Fitting an antibody Fv to a helix-turn-helix protein

The starting design is an antibody Fv that rests its VH CDR3 loop across a helix and the neighboring strands of its target, a helix-turn-helix domain-containing protein from Streptosporangiaceae.

Target: MKPTNRSDRVRVRRHTCECKATIYELCAAGGLLFIRRTTRGKKLEIRETERLIAPRMEELWVRLLSGEVH

Starting design: VH: QVQLQQSGPRLVRPSQTLSLTCAISGDSANIEYDPWSWIRQSPSRGLEWLGRTSVRYRQRNDYAVSVKSRITVNPDTSRNQFTLQLNSVTPEDTALYYCAREFDLPGLGIHYFEYWGQGTLVTVSS VL: QSALTQPASVSGSPGQSITISCTGTSSDIGYYDDVSWYQQHPDKAPKVLLYEVSTRLSGVSSRFSGSKSGNTASLTISGLQAEDQADYHCSSRASKYTWVFGGGTKLTVL

Predicted starting complex, target first:
Amino acid sequence: MKPTNRSDRVRVRRHTCECKATIYELCAAGGLLFIRRTTRGKKLEIRETERLIAPRMEELWVRLLSGEVH
Amino acid sequence: QVQLQQSGPRLVRPSQTLSLTCAISGDSANIEYDPWSWIRQSPSRGLEWLGRTSVRYRQRNDYAVSVKSRITVNPDTSRNQFTLQLNSVTPEDTALYYCAREFDLPGLGIHYFEYWGQGTLVTVSS
Amino acid sequence: QSALTQPASVSGSPGQSITISCTGTSSDIGYYDDVSWYQQHPDKAPKVLLYEVSTRLSGVSSRFSGSKSGNTASLTISGLQAEDQADYHCSSRASKYTWVFGGGTKLTVL
Repeated sequence: MKPTNRSDRVRVRRHTCECKATIYELCAAGGLLFIRRTTRGKKLEIRETERLIAPRMEELWVRLLSGEVH
Repeated sequence: QVQLQQSGPRLVRPSQTLSLTCAISGDSANIEYDPWSWIRQSPSRGLEWLGRTSVRYRQRNDYAVSVKSRITVNPDTSRNQFTLQLNSVTPEDTALYYCAREFDLPGLGIHYFEYWGQGTLVTVSS
Repeated sequence: QSALTQPASVSGSPGQSITISCTGTSSDIGYYDDVSWYQQHPDKAPKVLLYEVSTRLSGVSSRFSGSKSGNTASLTISGLQAEDQADYHCSSRASKYTWVFGGGTKLTVL
């Protein structure tokens, strides 16, 4: 069990289906939003976008989901 | 939804400056939030990325090596548009010029030219 | 010339599969996964088909697929149809903030 760090607290606001090999999460931290991608394979790969104000990142979230084949 | 409307002269004489404008409109269109590029196309060279501007959280301009000494791309946030200036043109700069909005999530390795303007054919000739 | 090398033309018959190659260097295609493919019909702006080597945009037929090996990316079109006749362009990130295109490939459907 890993300790929680208050300065790095991340909250997941929305996510795509966890049943897929690639999962996108719309995350909140420090008053900003970012998108985190987790890809399952031989090892777990995690990547994150830059952090932006909520209106901007929410718009990118919609464009990402609209453009990508599920 | 998002529209990119290009304007500018179609004929430019050698040694002059080529100037084009790309006006952005639509519900979610804001010059400040996306990277924006100029790309040109000619029969001999195909598509050629020229440069981009991004004002996301700080302004950044990046240019192709081939034109870096002659090109400027400027955002105009008050008019929601961006411009291309290419100095000292020659007939080799004759091309169909496009502006484009990028979808760019660099931390994820996701990038493509999402929306394109209608294209402006610029001829450089005496 | 163009930074990425594509064949000038490719042809195929309806129902066949064709592949268009896009060869760069260890500094672009060989290094970055930011590889995308565009379809361009006459008198139209290019339209993105794939990004990140193989990810299809929504609305793009599953007949379009992508891959890369070493410094070469490939676009494969299976079940070739008349409306696939167009120019095809590859693109790659060339540095942190720059991009390059291939010279383009004219696909003819016979």

Numbering runs sequentially along each chain. VH F103 lies against the target helix, VH L108 against the strands, and VH L105 between them. VH D34 and E114 form salt bridges with arginines on the helix, while VL CDR2 follows the target's C-terminal tail. All structures and binding effects here are computed, not measured, and may be mistaken.

Trial 1. Q: VH R101 sits near the like charge of target R63, and VH F103 rests on target L60, R63 and L64. What does VH R101->Y/F103->N do? A: The pair is predicted to strongly destabilize the complex. No reliable binding arrangement emerges. Losing the hydrophobic ring is a plausible cause, but the two mutations are not separated here.

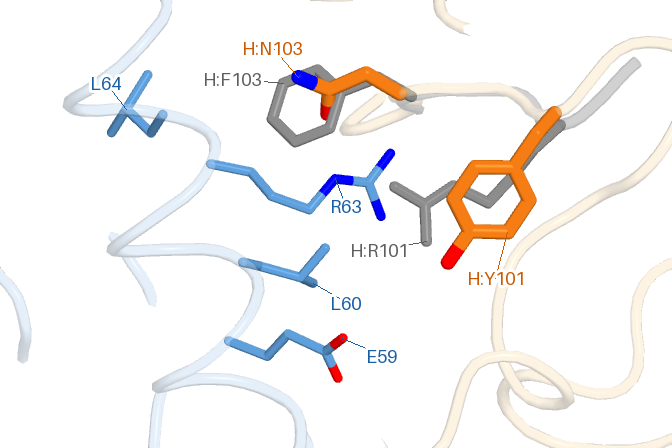
VH R101->Y/F103->N near target E59, L60, R63 and L64, with old side chains gray, new ones orange and target residues blue. The close-ups each come from a single predicted structure, whose polar contacts are dashed; the text follows the consensus of the predictions, so the two can differ.

Trial 2. Q: What if VH F103->D alone replaces the ring lying on target L60, R63 and L64? A: Strong destabilization is predicted, and the Fv cannot be placed with confidence. Aspartate could in principle pair with the arginine, but burying a charge beside two leucines probably costs more.

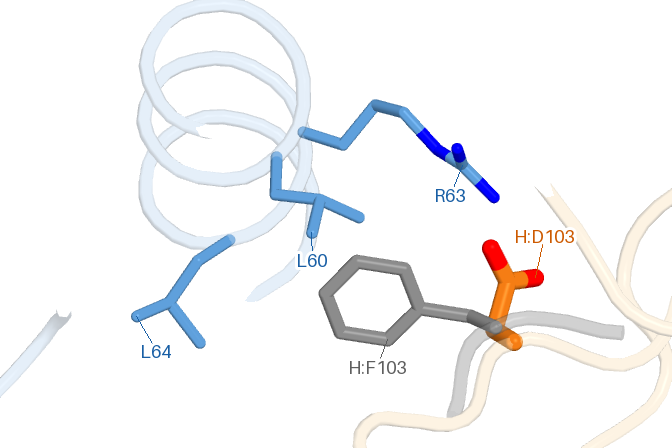
VH F103->D overlaid on the incumbent's pose, with target L60, R63 and L64.

Trial 3. Q: VH L105 touches target T49 and L60, and VH L108 touches target R37, R47, E48 and T49. How does VH L105->S/L108->N fare? A: Predicted stability is about the same, so the incumbent stays. However, the Fv docks differently, with the serine grazing target V10, V12, E25 and R36, and the asparagine grazing target R36, R40 and L44. The tie therefore says little about whether the original site needs its leucines.

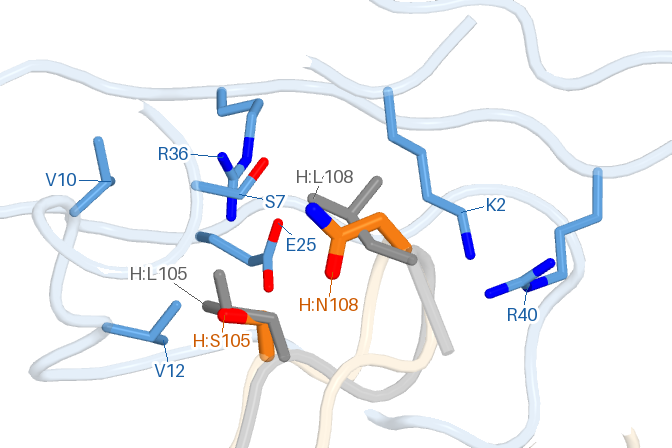
VH L105->S/L108->N with the binders overlaid, near target K2, S7, V10, V12, E25, R36 and R40.

Trial 4. Q: What happens when VH F103->M trades the ring on target L60, R63 and L64 for a flexible chain? A: The complex is predicted to be about as stable, and the mutation is not kept. Methionine covers the same residues, suggesting that hydrophobic reach matters more than aromaticity.

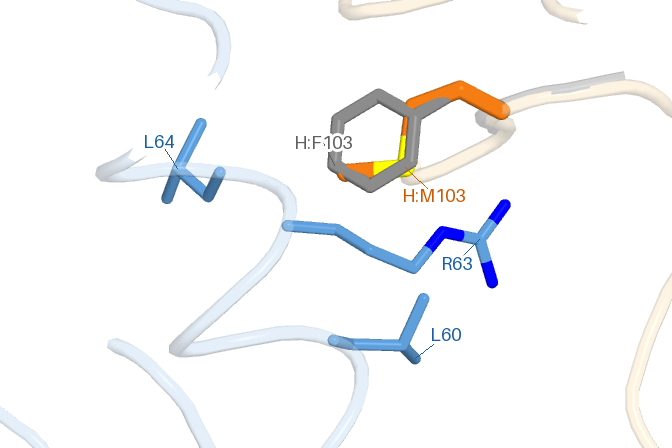
VH F103->M with target L60, R63 and L64.

Trial 5. Q: And VH F103->I, against that same patch of helix? A: This is predicted to destabilize the complex. Isoleucine only brushes target L60, R63 and L64, and VL S58 loses its packing against target G67. Although hydrophobic, this shorter, beta-branched side chain probably cannot reach as methionine does.

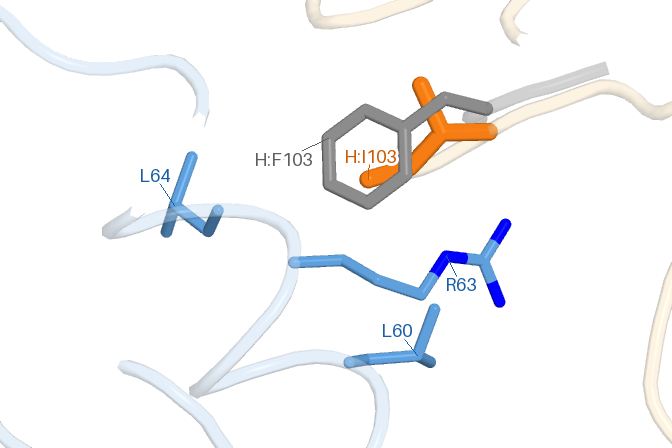
VH F103->I with target L60, R63 and L64.

Trial 6. Q: VH Y33 leans on target R56 and shares a backbone hydrogen bond with it, while VH R101 neighbors target R63. What comes of VH Y33->L/R101->K? A: The prediction is a less stable complex. Leucine contacts target R56, E59 and L60 without that hydrogen bond, and lysine keeps a positive charge near target R63. The backbone hydrogen bond between VH E102 and target R63 also goes, as does VL L57's contact with target G67. These losses may outweigh the new packing, though neither mutation can be singled out.

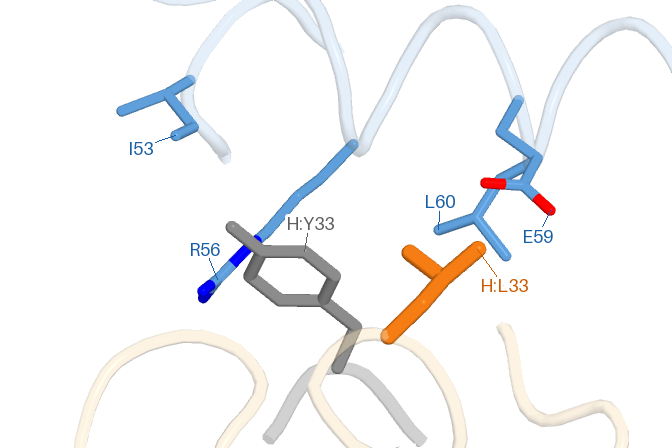
VH Y33->L with target I53, R56, E59 and L60.

Trial 7. Q: VH R56 pairs with target E50, touches target L52 and sits near target R56, while VL L57 touches target G67. What does VH R56->S/VL L57->P change? A: Predicted stability hardly moves, and the incumbent stays. Proline keeps the glycine contact, while serine makes no lasting contact. Losing a salt bridge and relieving a repulsion may roughly cancel.

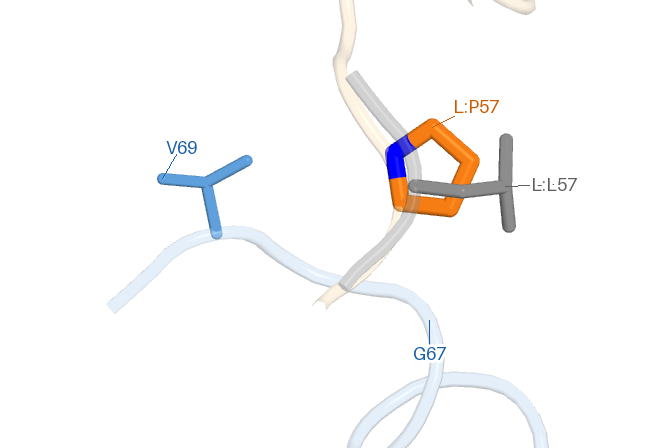
VL L57->P with target G67 and V69.

Trial 8. Q: With VH Y33 on target R56 and VH F103 on target L60, R63 and L64, how does VH Y33->W/F103->V do? A: It is predicted to destabilize the complex severely. Tryptophan retains the tyrosine's interactions and adds target P55, but valine only skims target R63. Given the isoleucine result, the short valine is the likelier cause.

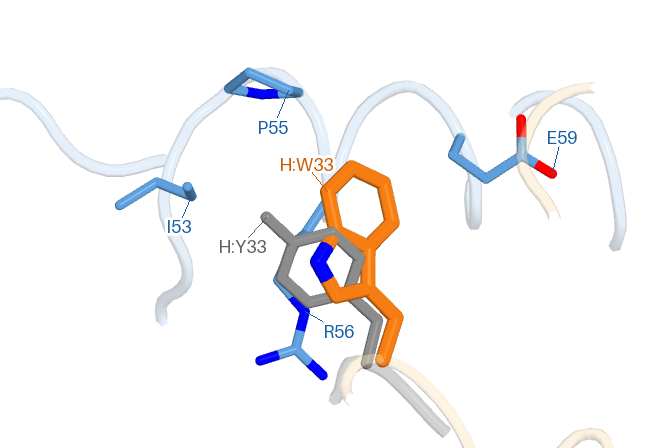
VH Y33->W with target I53, P55, R56 and E59.

Trial 9. Q: The framework residue VL Y51 hydrogen-bonds to target E68. What does VL Y51->R do? A: It is predicted to stabilize the complex, and this design becomes the incumbent. The arginine itself makes only glancing contact with target Y24, L64, G67 and E68. Around it, VL S58 moves its backbone hydrogen bond and packing from target G67 to S66, VL L57 leaves target G67, and VH L108 gains target Y24. The benefit may come from this resettling of the interface.

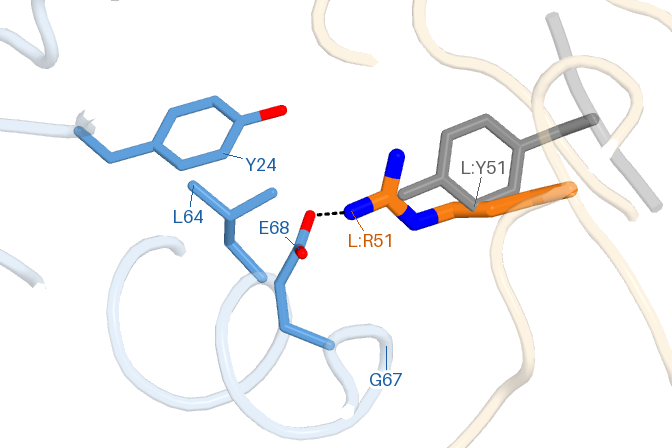
VL Y51->R with target Y24, L64, G67 and E68.

Trial 10. Q: VH L108 now nestles against target Y24, R47, E48 and T49, with a backbone hydrogen bond to target R37. What follows from VH L108->D? A: A large destabilization is predicted. The Fv shifts, leaving aspartate against target R47 and bonded backbone to backbone with target E48. New contacts form elsewhere, but VH E102 loses its bond to target R63. Despite the nearby arginines, this site seems to prefer nonpolar bulk.

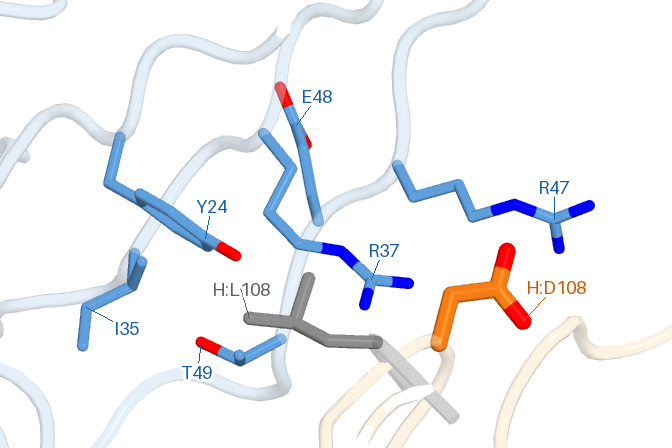
VH L108->D with target Y24, I35, R37, R47, E48 and T49.

Trial 11. Q: What about the opposite charge, VH L108->K, in that same spot on the strands? A: This too is predicted to strongly destabilize the complex. There is no dependable pose to inspect, but target R37 and R47 would plausibly repel a lysine.

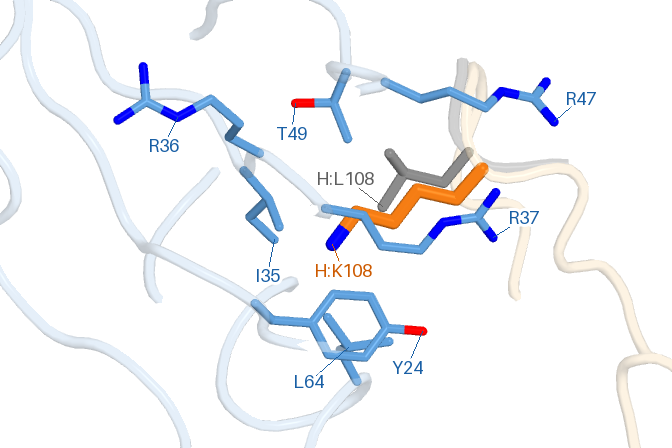
VH L108->K overlaid on the incumbent's pose, with target Y24, I35, R36, R37, R47, T49 and L64.

Trial 12. Q: VH Y33 rests on target R56, and VH L108 on target Y24, R47, E48 and T49. How does VH Y33->Q/L108->F compare? A: The pair is predicted to destabilize the complex. Glutamine still touches target R56 but lacks the backbone hydrogen bond. Phenylalanine stays on the strands without contacting target Y24, and target E50 trades its salt bridge with VH R56 for contacts with VH P106. Either a poorer fit of the ring or the lost tyrosine could be responsible.

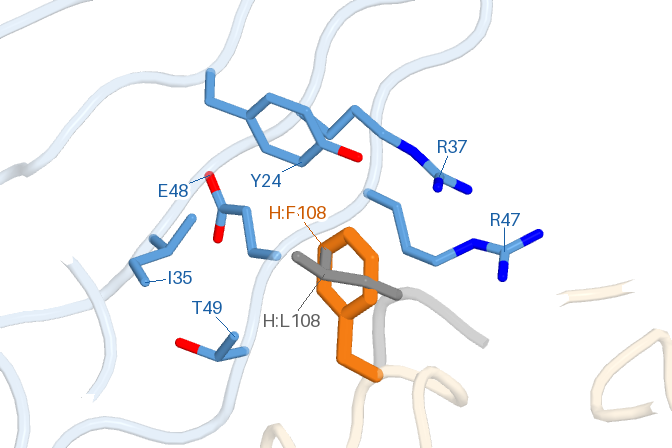
VH L108->F with target Y24, I35, R37, R47, E48 and T49.

Trial 13. Q: In the incumbent, VH Y57 just grazes target E50, and VH D104 has no persistent target contact. What does VH Y57->G/D104->P do? A: Predicted stability falls sharply. Neither new residue engages the target, and small contact changes along VL CDR2 do not explain the drop. Glycine loosens a backbone and proline constrains it, so altered loop shapes are a possibility.

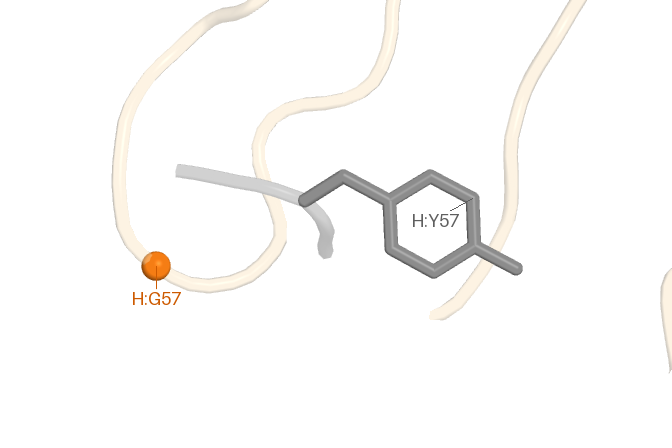
VH Y57->G with the binders overlaid and no target residue close enough to draw.

Trial 14. Q: VL S58 lies against target S66, their backbones hydrogen-bonded. What is the effect of VL S58->M? A: The mutation is predicted to be roughly neutral and is not carried forward. Methionine keeps both interactions, as one would expect if the backbone does most of the work.

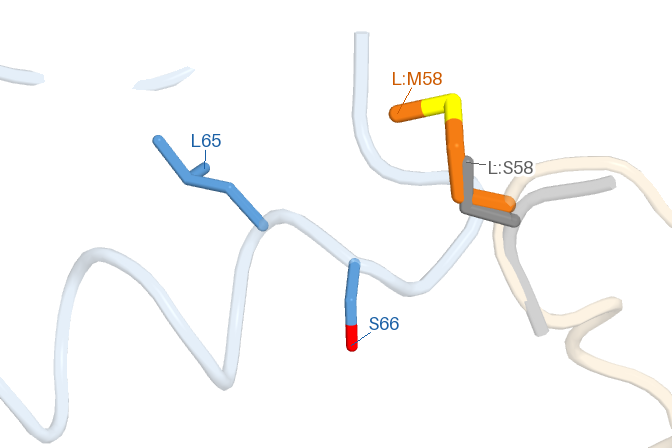
VL S58->M with target L65 and S66.

Trial 15. Q: VH R56 bridges to target E50 while close to target R56, and VH Y112 lightly touches target R63. How does VH R56->E/Y112->E fare? A: The pair is predicted to stabilize the complex, and both mutations join the incumbent. VH E56 forms a salt bridge with target R56, while VH E112 has no lasting contact. VL D33 gains a salt bridge with target R37 and VL R51 bonds to the backbone of target L64, though VH Y33 loses its hydrogen bond. Turning repulsion into attraction is a likely contributor, but neither mutation is tested alone.

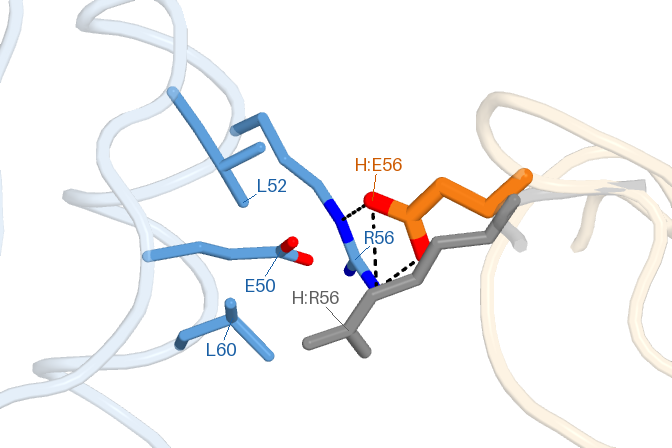
VH R56->E with target E50, L52, R56 and L60.

Trial 16. Q: VH Y57 now leans on target L52. What happens with VH Y57->I? A: Predicted stability is essentially unchanged, so the incumbent stays. Isoleucine makes no consistent contact, suggesting that this packing matters little. The drop in trial 13 may thus owe more to glycine or proline than to the missing ring.

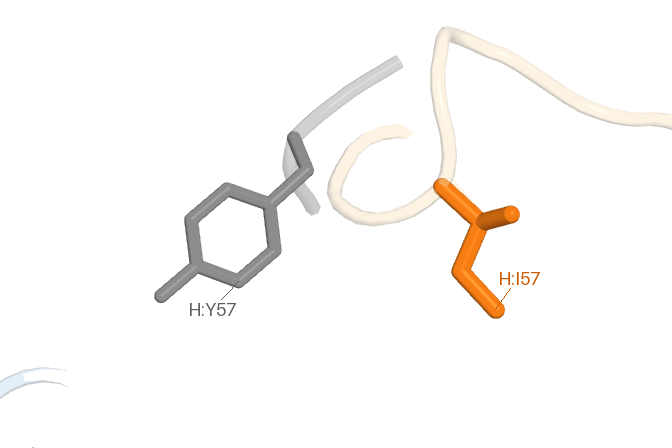
VH Y57->I with the binders overlaid and no target residue close enough to draw.

The best design comes from trial 15. It carries VH R56->E/Y112->E and VL Y51->R, and is predicted to form a more stable complex than the starting design.

Final design: VH: QVQLQQSGPRLVRPSQTLSLTCAISGDSANIEYDPWSWIRQSPSRGLEWLGRTSVEYRQRNDYAVSVKSRITVNPDTSRNQFTLQLNSVTPEDTALYYCAREFDLPGLGIHEFEYWGQGTLVTVSS VL: QSALTQPASVSGSPGQSITISCTGTSSDIGYYDDVSWYQQHPDKAPKVLLREVSTRLSGVSSRFSGSKSGNTASLTISGLQAEDQADYHCSSRASKYTWVFGGGTKLTVL

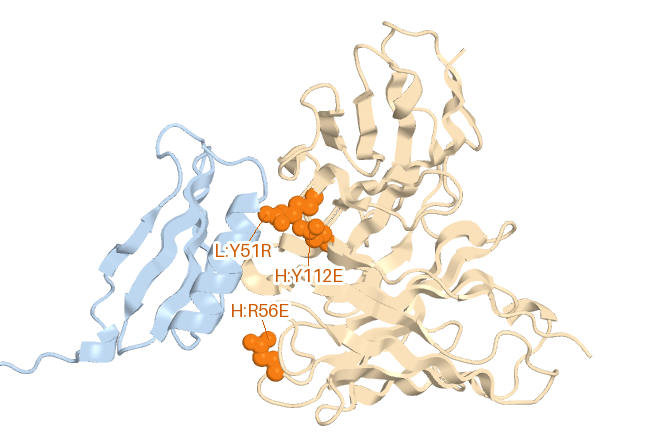
The whole final complex, with the target pale blue, the binder pale orange and side chains that differ from the start as orange spheres.

Against this target, the predictions favor a hydrophobic center with acidic residues around it. VH 103 needs a nonpolar side chain that reaches target L60, R63 and L64: phenylalanine or methionine, rather than a short branched or polar one. At VH 108, leucine suits the strands, and either charge is best avoided.

Around that center, the favored design meets target R56, R63 and R37 with VH D34, E56 and E114 and VL D33, although the support for glutamate at VH 56 comes only alongside glutamate at VH 112. Arginine is preferred to tyrosine at VL 51, where it ends up bonding to the backbone of target R63 and L64. VL CDR2 holds the tail largely through backbone bonds, and VL 58, like VH 57, tolerates a different side chain. The predictions also warn against combining glycine at VH 57 with proline at VH 104, even though those positions make little contact with the target.